# Fitting a helical minibinder to a DUF1273 protein

A tryptophan on a surface loop is the landmark of this site on a DUF1273 domain-containing protein. Beside it lie a tyrosine, a valine and an isoleucine, with acidic side chains around them. The 72-residue minibinder faced this patch with two helices. All structures and outcomes here were computed, and none was checked by experiment.

Target sequence: MKICVTGHRPNKMYGYDIYNRQWSELKNKFKELLVENICDEAITGMALGVDTVFALAVLELKEEWYDIKLHCAIPCKNHSCKWIKESVDLYNDILSKADTVKLVSDEEYKPWLMQKRNEYMVDLADKVIAVWDGSKGGTGNCVRYAGKCGKEIIRIVP

Starting binder: NSFKRKQKYYLSLHRQLQVLKRMKEANPGNKKIRKAISKQEEKIGKQYKKALKIVRRMNKRRKAAKKRHKHQ

Predicted complex (target, then binder):
């Protein structure tokens, strides 16, 4: 069972303190869903916010007797280049602990590479966890693509 | 059904490991209690790894069978 995640960035969610109570509650919800759905490989795009918290949930499960793989799908070569140092350090730390890292496009940032990465993840996954308020944007585009592919979608409303 | 029974057992072991984790966190300075909890964690953890392998294998087979049936 392979499960990928899609969801909002910090400004649309619980802010940039990824360890606050609301983010911690979402992390625990991800752990529960992964165990309940018998996930063996979890797939994240490593964007700030939801994607990062999902990766942290997987790394915690690896420490708690749950045998799970983390697959990171990176959209482009300079994905984290504009992020603050703390976010870059966490990003690199997570990547160093991942089982696999895929660079989906061997190019520098272009807007459409985010959706190309999302489509790669959805194609690979059996189910999609979507943290989505219903608004238009990258998360909505990913959810629509998952629906077209006939993938089961587990929605969490923030 | 056999899959649902195996899944219930697997999830019960997961819950037991979560309880043991919380008990260990509640006793940070008590070496005797923490050692006893760690021994039980290892025992349940071994059962949990076996149960997890079984439910994953069964789920993979169920998914493959469902895919073949859809083409009939």
């Amino acid at each position: 069972m392979k499960i990928c995640v899609t969801g909002h960035r910090p400004n649309k969610m619980y802010g940039y303190d990824i360890y606050n109570r609301q983010w911690s509650e979402l992390k625990n919800k991800f752990k529960e869903l992964l165990v309940e759905n018998i996930c063996d490989e979890a797939i994240t795009g490593m964007a700030l916010g939801v994607d990062t918290v999902f990766a942290l949930a997987v790394l915690e499960l690896k420490e708690e007797w749950y045998d799970i793989k983390l697959h990171c799908a990176i959209p482009c070569k300079n994905h984290s280049c504009k992020w603050i140092k703390e976010s870059v350090d966490l990003y690199n730390d997570i990547l160093s602990k991942a089982d696999t890292v895929k660079l989906v496009s061997d190019e520098e940032y272009k807007p459409w590479l985010m959706q190309k990465r999302n489509e790669y993840m959805v194609d690979l996954a059996d189910k999609v966890i979507a943290v989505w308020d219903g608004s238009k944007g990258g998360t909505g585009n990913c959810v629509r693509y998952a629906g077209k592919c006939g993938k089961e979608i587990i929605r969490i409303v923030p | 059904n056999s899959f649902k029974r195996k899944q219930k057992y697997y999830l019960s072991l997961h819950r037991q490991l979560q309880v043991l984790k919380r008990m260990k966190e509640a006793n940070p300075g008590n070496k005797k209690i923490r050692k006893a909890i760690s021994k039980q964690e290892e025992k349940i953890g071994k059962q949990y790894k076996k149960a997890l392998k079984i439910v994953r294998r069964m789920n993979k087979r169920r998914k493959a069978a469902k895919k073949r049936h859809k083409h009939q």

Each mutant was made from the running best, initially the starting binder, and compared with it. Mutations always refer to the binder.

## 1. N59Q

Asn59, on the binder's second helix, only grazed the target's Met1. Predicted affinity rose with glutamine, and N59Q was carried forward. Gln59 lay against target Met1 and Ile38 and hydrogen-bonded to the Asn37 backbone, probably because the extra methylene brought its amide within reach. Elsewhere, binder Arg56 gained a salt bridge to target Asp67, while binder Gln7 lost a backbone hydrogen bond.

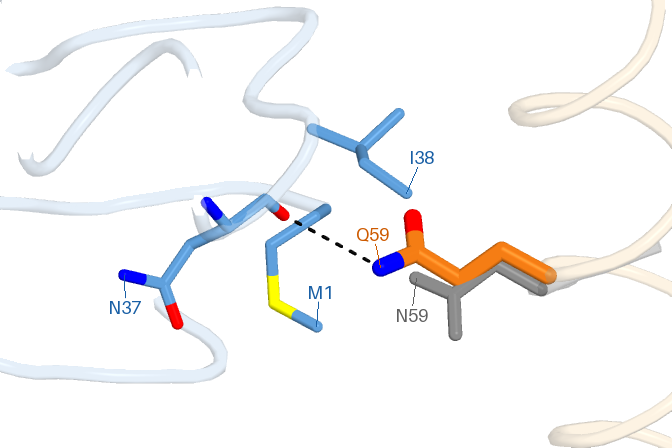
N59Q near target Met1, Asn37 and Ile38, with the old side chain gray, the new one orange and target residues blue. In every panel, a dashed line is a polar contact in that particular model; some don't hold up in repeat predictions, and the text doesn't count them.

## 2. V55K

Val55, on the second helix, rested against target Ile38. The calculation strongly disfavored lysine, and the mutant was dropped. No reliable binding arrangement emerged. A long, charged side chain presumably suited this close nonpolar contact poorly.

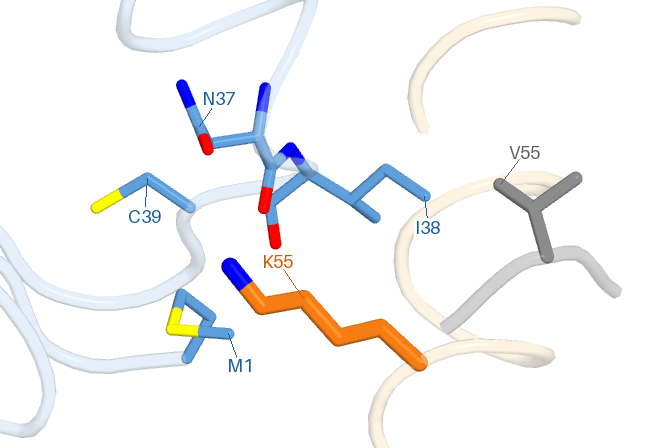
V55K laid onto the earlier design's pose, with target Met1, Asn37, Ile38 and Cys39.

## 3. G45S

Gly45, on the second helix, hardly reached target Trp65. Serine left predicted affinity about the same and was not kept. Ser45 and binder Glu41 now met the tryptophan, but binder Glu42 and Lys49 lost it, suggesting that contacts had merely been traded.

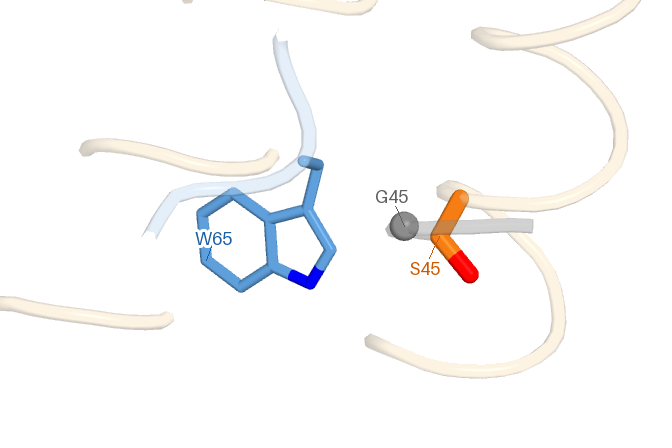
G45S beside target Trp65.

## 4. H14L

His14, on the first helix, touched target Val35 and hydrogen-bonded to Glu32. The leucine mutant was predicted to bind far more weakly and was discarded. It could not be placed with confidence. Leucine offers nonpolar surface but cannot hydrogen-bond to a carboxylate, which may explain the loss.

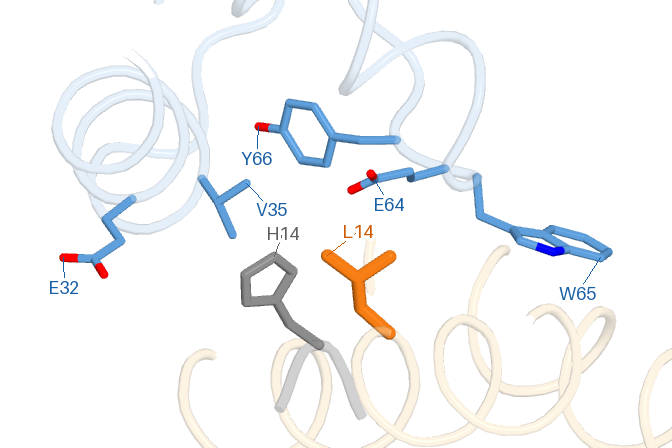
H14L with target Glu32, Val35, Glu64, Trp65 and Tyr66.

## 5. L11F and L52Y

Leu11, on the first helix, skimmed target Val35 and Glu36, while Leu52, on the second, lay against Tyr66. Predicted affinity fell sharply, and neither mutation was kept.

Phe11 contacted target Glu36. Tyr52 spread across Ile38, Tyr66 and Asp67 and hydrogen-bonded to the Asp67 backbone. Binder Arg56 lost its bonds to target Cys39 and Asp67, forming a salt bridge with Asp40 instead. The tyrosine may have competed with Arg56, or Phe11 may have been too bulky; the pair could not distinguish these explanations.

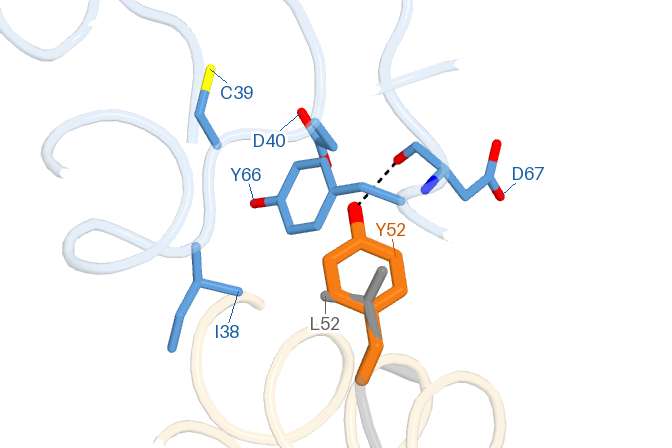
L52Y with target Ile38, Cys39, Asp40, Tyr66 and Asp67.

## 6. L17I and R56K

Leu17, on the first helix, leaned on target Trp65. Arg56, on the second, touched Ile38 and Asp40, hydrogen-bonded to the Cys39 and Asp67 backbones and formed a salt bridge with Asp67. The calculation showed no real preference, so the running best stood.

Ile17 lost the tryptophan and only brushed target Glu64. Lys56 gave up Ile38 and Cys39 but kept Asp40 and Asp67, while binder Lys21 gained a salt bridge to target Glu60. Preserving nonpolar character at 17 and positive charge at 56 may have been enough.

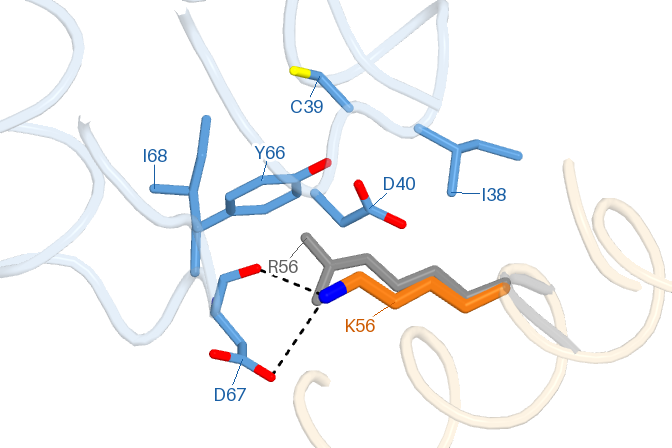
R56K with target Ile38, Cys39, Asp40, Tyr66, Asp67 and Ile68.

## 7. L17P and Q59N

Binder Leu17 contacted target Trp65, and Gln59 reached Met1, Ile38 and the Asn37 backbone. This mutant was heavily disfavored by the calculation and set aside. It yielded no dependable complex. Proline tends to disrupt helices, and the return to asparagine undid an earlier gain, so both could have contributed.

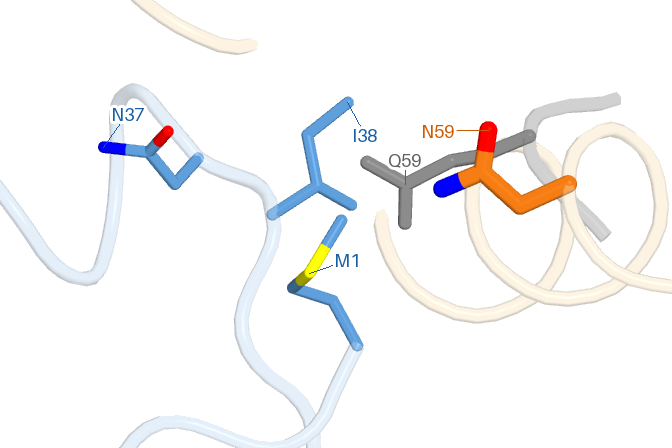
Q59N laid onto the earlier design's pose, with target Met1, Asn37 and Ile38.

## 8. Y10Q and K49R

Tyr10, on the first helix, lay against target Val35 and Tyr66 and hydrogen-bonded to the Val35 backbone. Lys49, on the second, touched Trp65. Much weaker binding was predicted, and the pair was dropped. The mutant's placement was uncertain. Removing an aromatic ring was chemically the more drastic change, but neither mutation was tried alone.

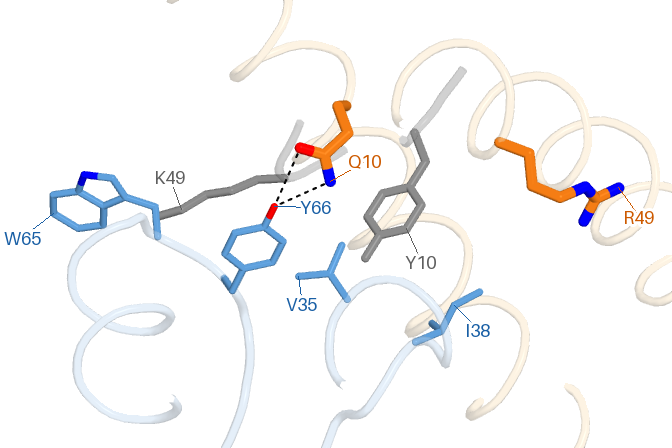
Y10Q and K49R with target Val35, Ile38, Trp65 and Tyr66.

## 9. L17R

Binder Leu17 sat against target Trp65. With arginine, predicted affinity fell steeply, so leucine stayed. Arg17 hydrogen-bonded to the target's Glu64 backbone, while binder Glu42 and Tyr48 lost contact with Trp65. Ile17 had also left the tryptophan with no net penalty, so the likelier problem was a large, charged group disturbing the surrounding packing.

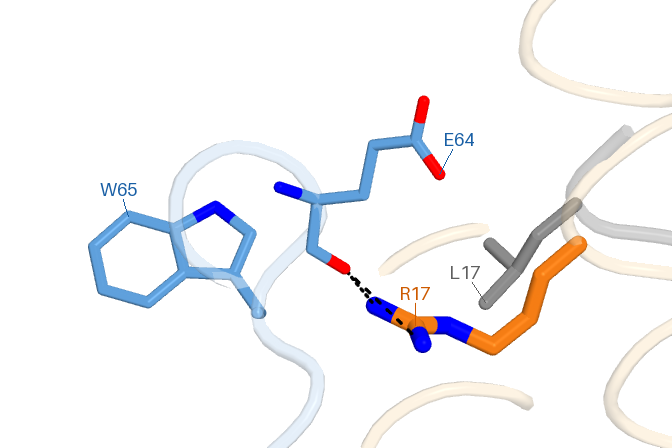
L17R with target Glu64 and Trp65.

## 10. Y48R

Tyr48, on the second helix, nestled against target Trp65 and Tyr66. The arginine mutant was predicted to bind much more weakly and was not kept. Arg48 only grazed those rings and Glu64. Binder Glu42 and Lys49 also lost Trp65, and Phe3 lost Ile38. The tyrosine's flat ring had probably helped seat the binder as a whole.

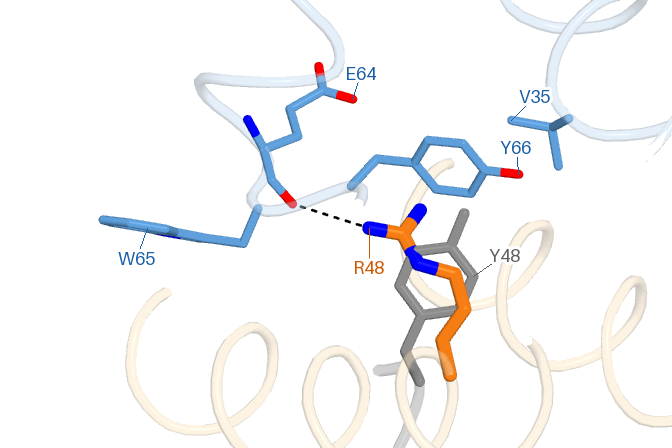
Y48R with target Val35, Glu64, Trp65 and Tyr66.

## 11. Q7K

In the running best, Gln7 on the first helix made only glancing contact with target Glu36 and Ile38. The calculation favored lysine, and Q7K was carried forward. Lys7 lay along both residues, hydrogen-bonded to the Glu36 backbone and formed a salt bridge with its side chain. Binder Leu11 also settled against Glu36. A nonpolar stem with a positive tip seemed to suit an isoleucine beside a glutamate.

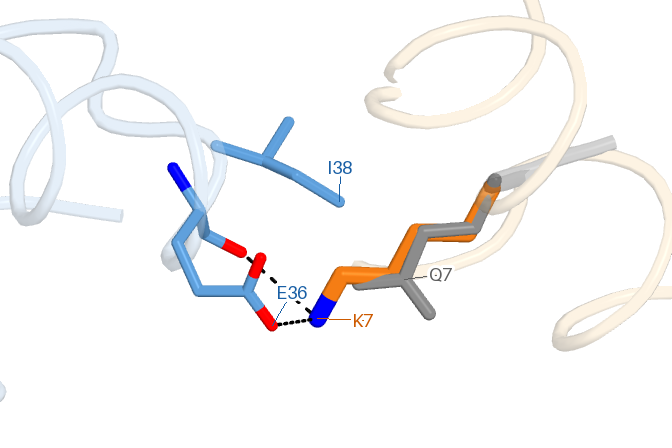
Q7K with target Glu36 and Ile38.

## 12. K63R

Lys63, on the second helix, formed a salt bridge with target Asp126. Predicted affinity hardly moved with arginine, and lysine was retained. Arg63 kept the bridge and added packing against target Met1 and Asp126, which apparently mattered little at this edge of the site.

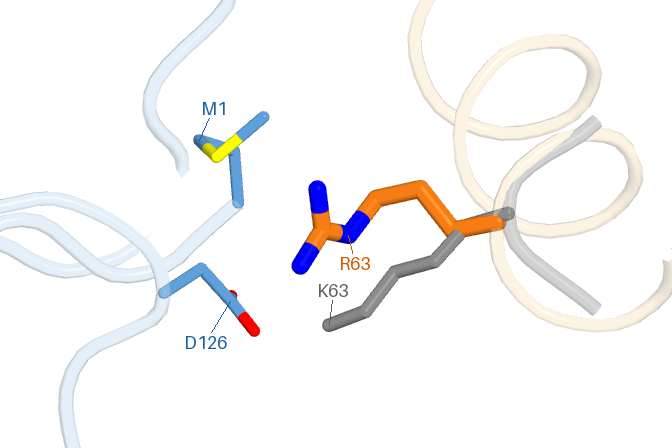
K63R with target Met1 and Asp126.

## 13. E41Q

Glu41, on the second helix, just brushed target Trp65. The mutant was predicted to bind about as tightly as the running best and did not replace it. Gln41 made fuller contact with the tryptophan, but that and the removal of a negative charge seemed to count for little.

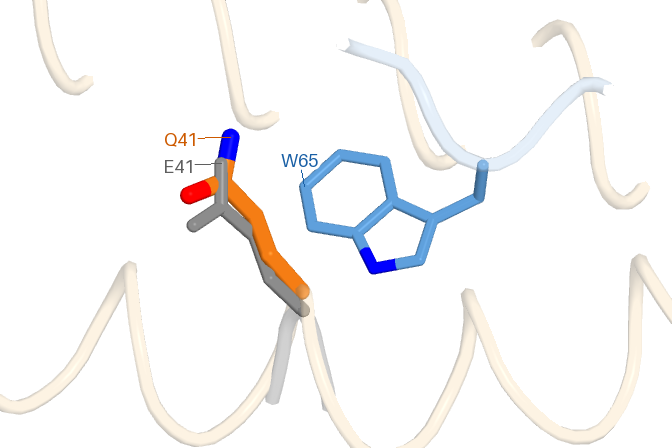
E41Q beside target Trp65.

## 14. K7S

Binder Lys7 touched target Glu36 and Ile38 and held Glu36 through a salt bridge and a backbone hydrogen bond. Serine brought a large fall in predicted affinity and was rejected. No trustworthy complex was modelled. Uncharged glutamine had supported an interface here, so serine's short reach probably mattered as well as the lost charge.

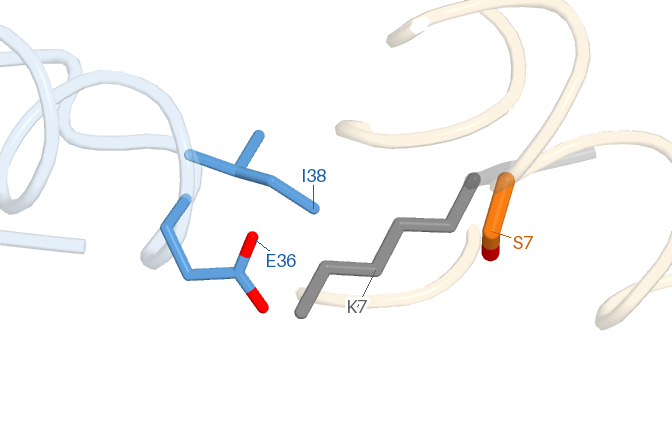
K7S laid onto the earlier design's pose, with target Glu36 and Ile38.

## 15. E41Q and L52F

On the binder's second helix, Glu41 skimmed target Trp65 and Leu52 rested on Tyr66. This mutant was predicted to bind more tightly, and both mutations were carried forward.

Gln41 met the tryptophan, and Phe52 spanned target Ile38, Cys39, Asp40, Tyr66 and Asp67. Binder Tyr10 and Gln18 gained hydrogen bonds to target Tyr66 and Glu64, respectively, while Arg56 lost Ile38 and its backbone hydrogen bonds.

Because E41Q alone had changed little, the phenylalanine probably supplied the gain by covering more surface. Tyrosine had covered similar ground in mutant 5, where its hydroxyl or the accompanying L11F may have caused the setback.

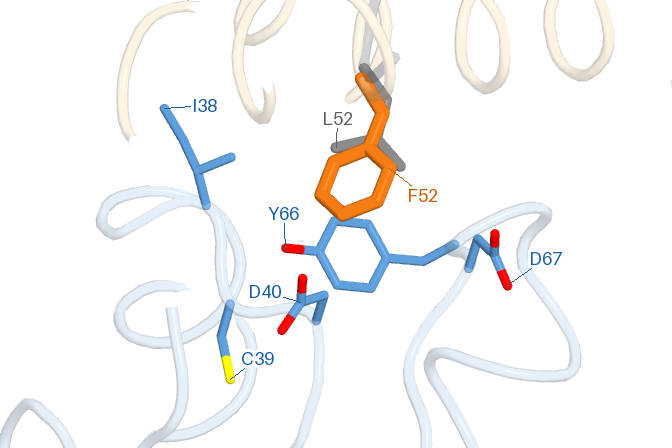
L52F with target Ile38, Cys39, Asp40, Tyr66 and Asp67.

## 16. K63R

Binder Lys63 still paired with target Asp126 in the new running best. Arginine was neither favored nor disfavored by the calculation, and lysine stayed. Arg63 again kept the salt bridge and reached target Met1, suggesting that either positive residue served.

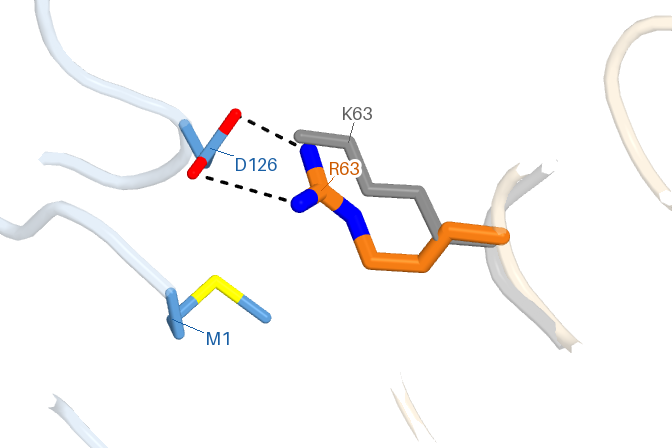
K63R with target Met1 and Asp126.

## What this target wants from a binder

The overall best was mutant 15, carrying Q7K, E41Q, L52F and N59Q. Its interface was modelled with confidence, and it was predicted to bind far more tightly than the starting binder.

Final binder: NSFKRKKKYYLSLHRQLQVLKRMKEANPGNKKIRKAISKQQEKIGKQYKKAFKIVRRMQKRRKAAKKRHKHQ

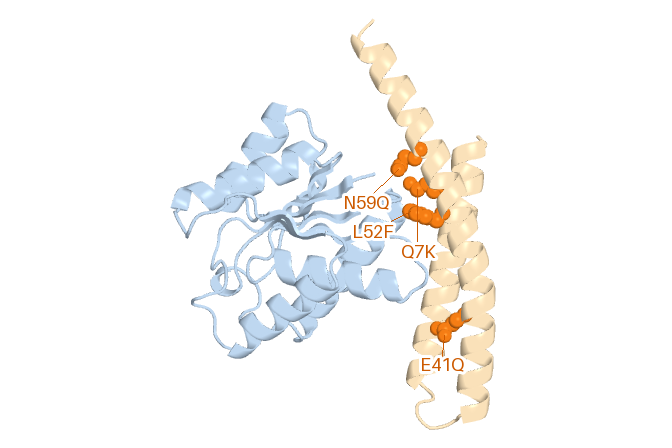
The final complex, with the target pale blue, the binder pale orange and side chains that differ from the start as orange spheres.

The predictions favored a nonpolar center over target Val35, Ile38, Trp65 and Tyr66, built from binder Tyr48, a small hydrophobic residue such as Val55, and leucine or isoleucine at 17. Phe52 and Tyr10 probably belonged to it, though both were judged only in paired mutations.

Around that center, they favored polar side chains that reached specific partners: binder Lys7 for target Glu36, His14 for Glu32, and Gln59 for the Asn37 backbone. Lysine or arginine appeared adequate at binder position 56, near target Asp40 and Asp67, and at 63, facing Asp126. The changes tried at 41 and 45 made little difference alone.

The calculations argued against positive charges at binder positions 17, 48 and 55, despite the acidic surroundings. They also disfavored shortening position 7 to serine and replacing His14 with leucine, and proline in the first helix remained suspect. Added contacts did not by themselves guarantee a predicted gain.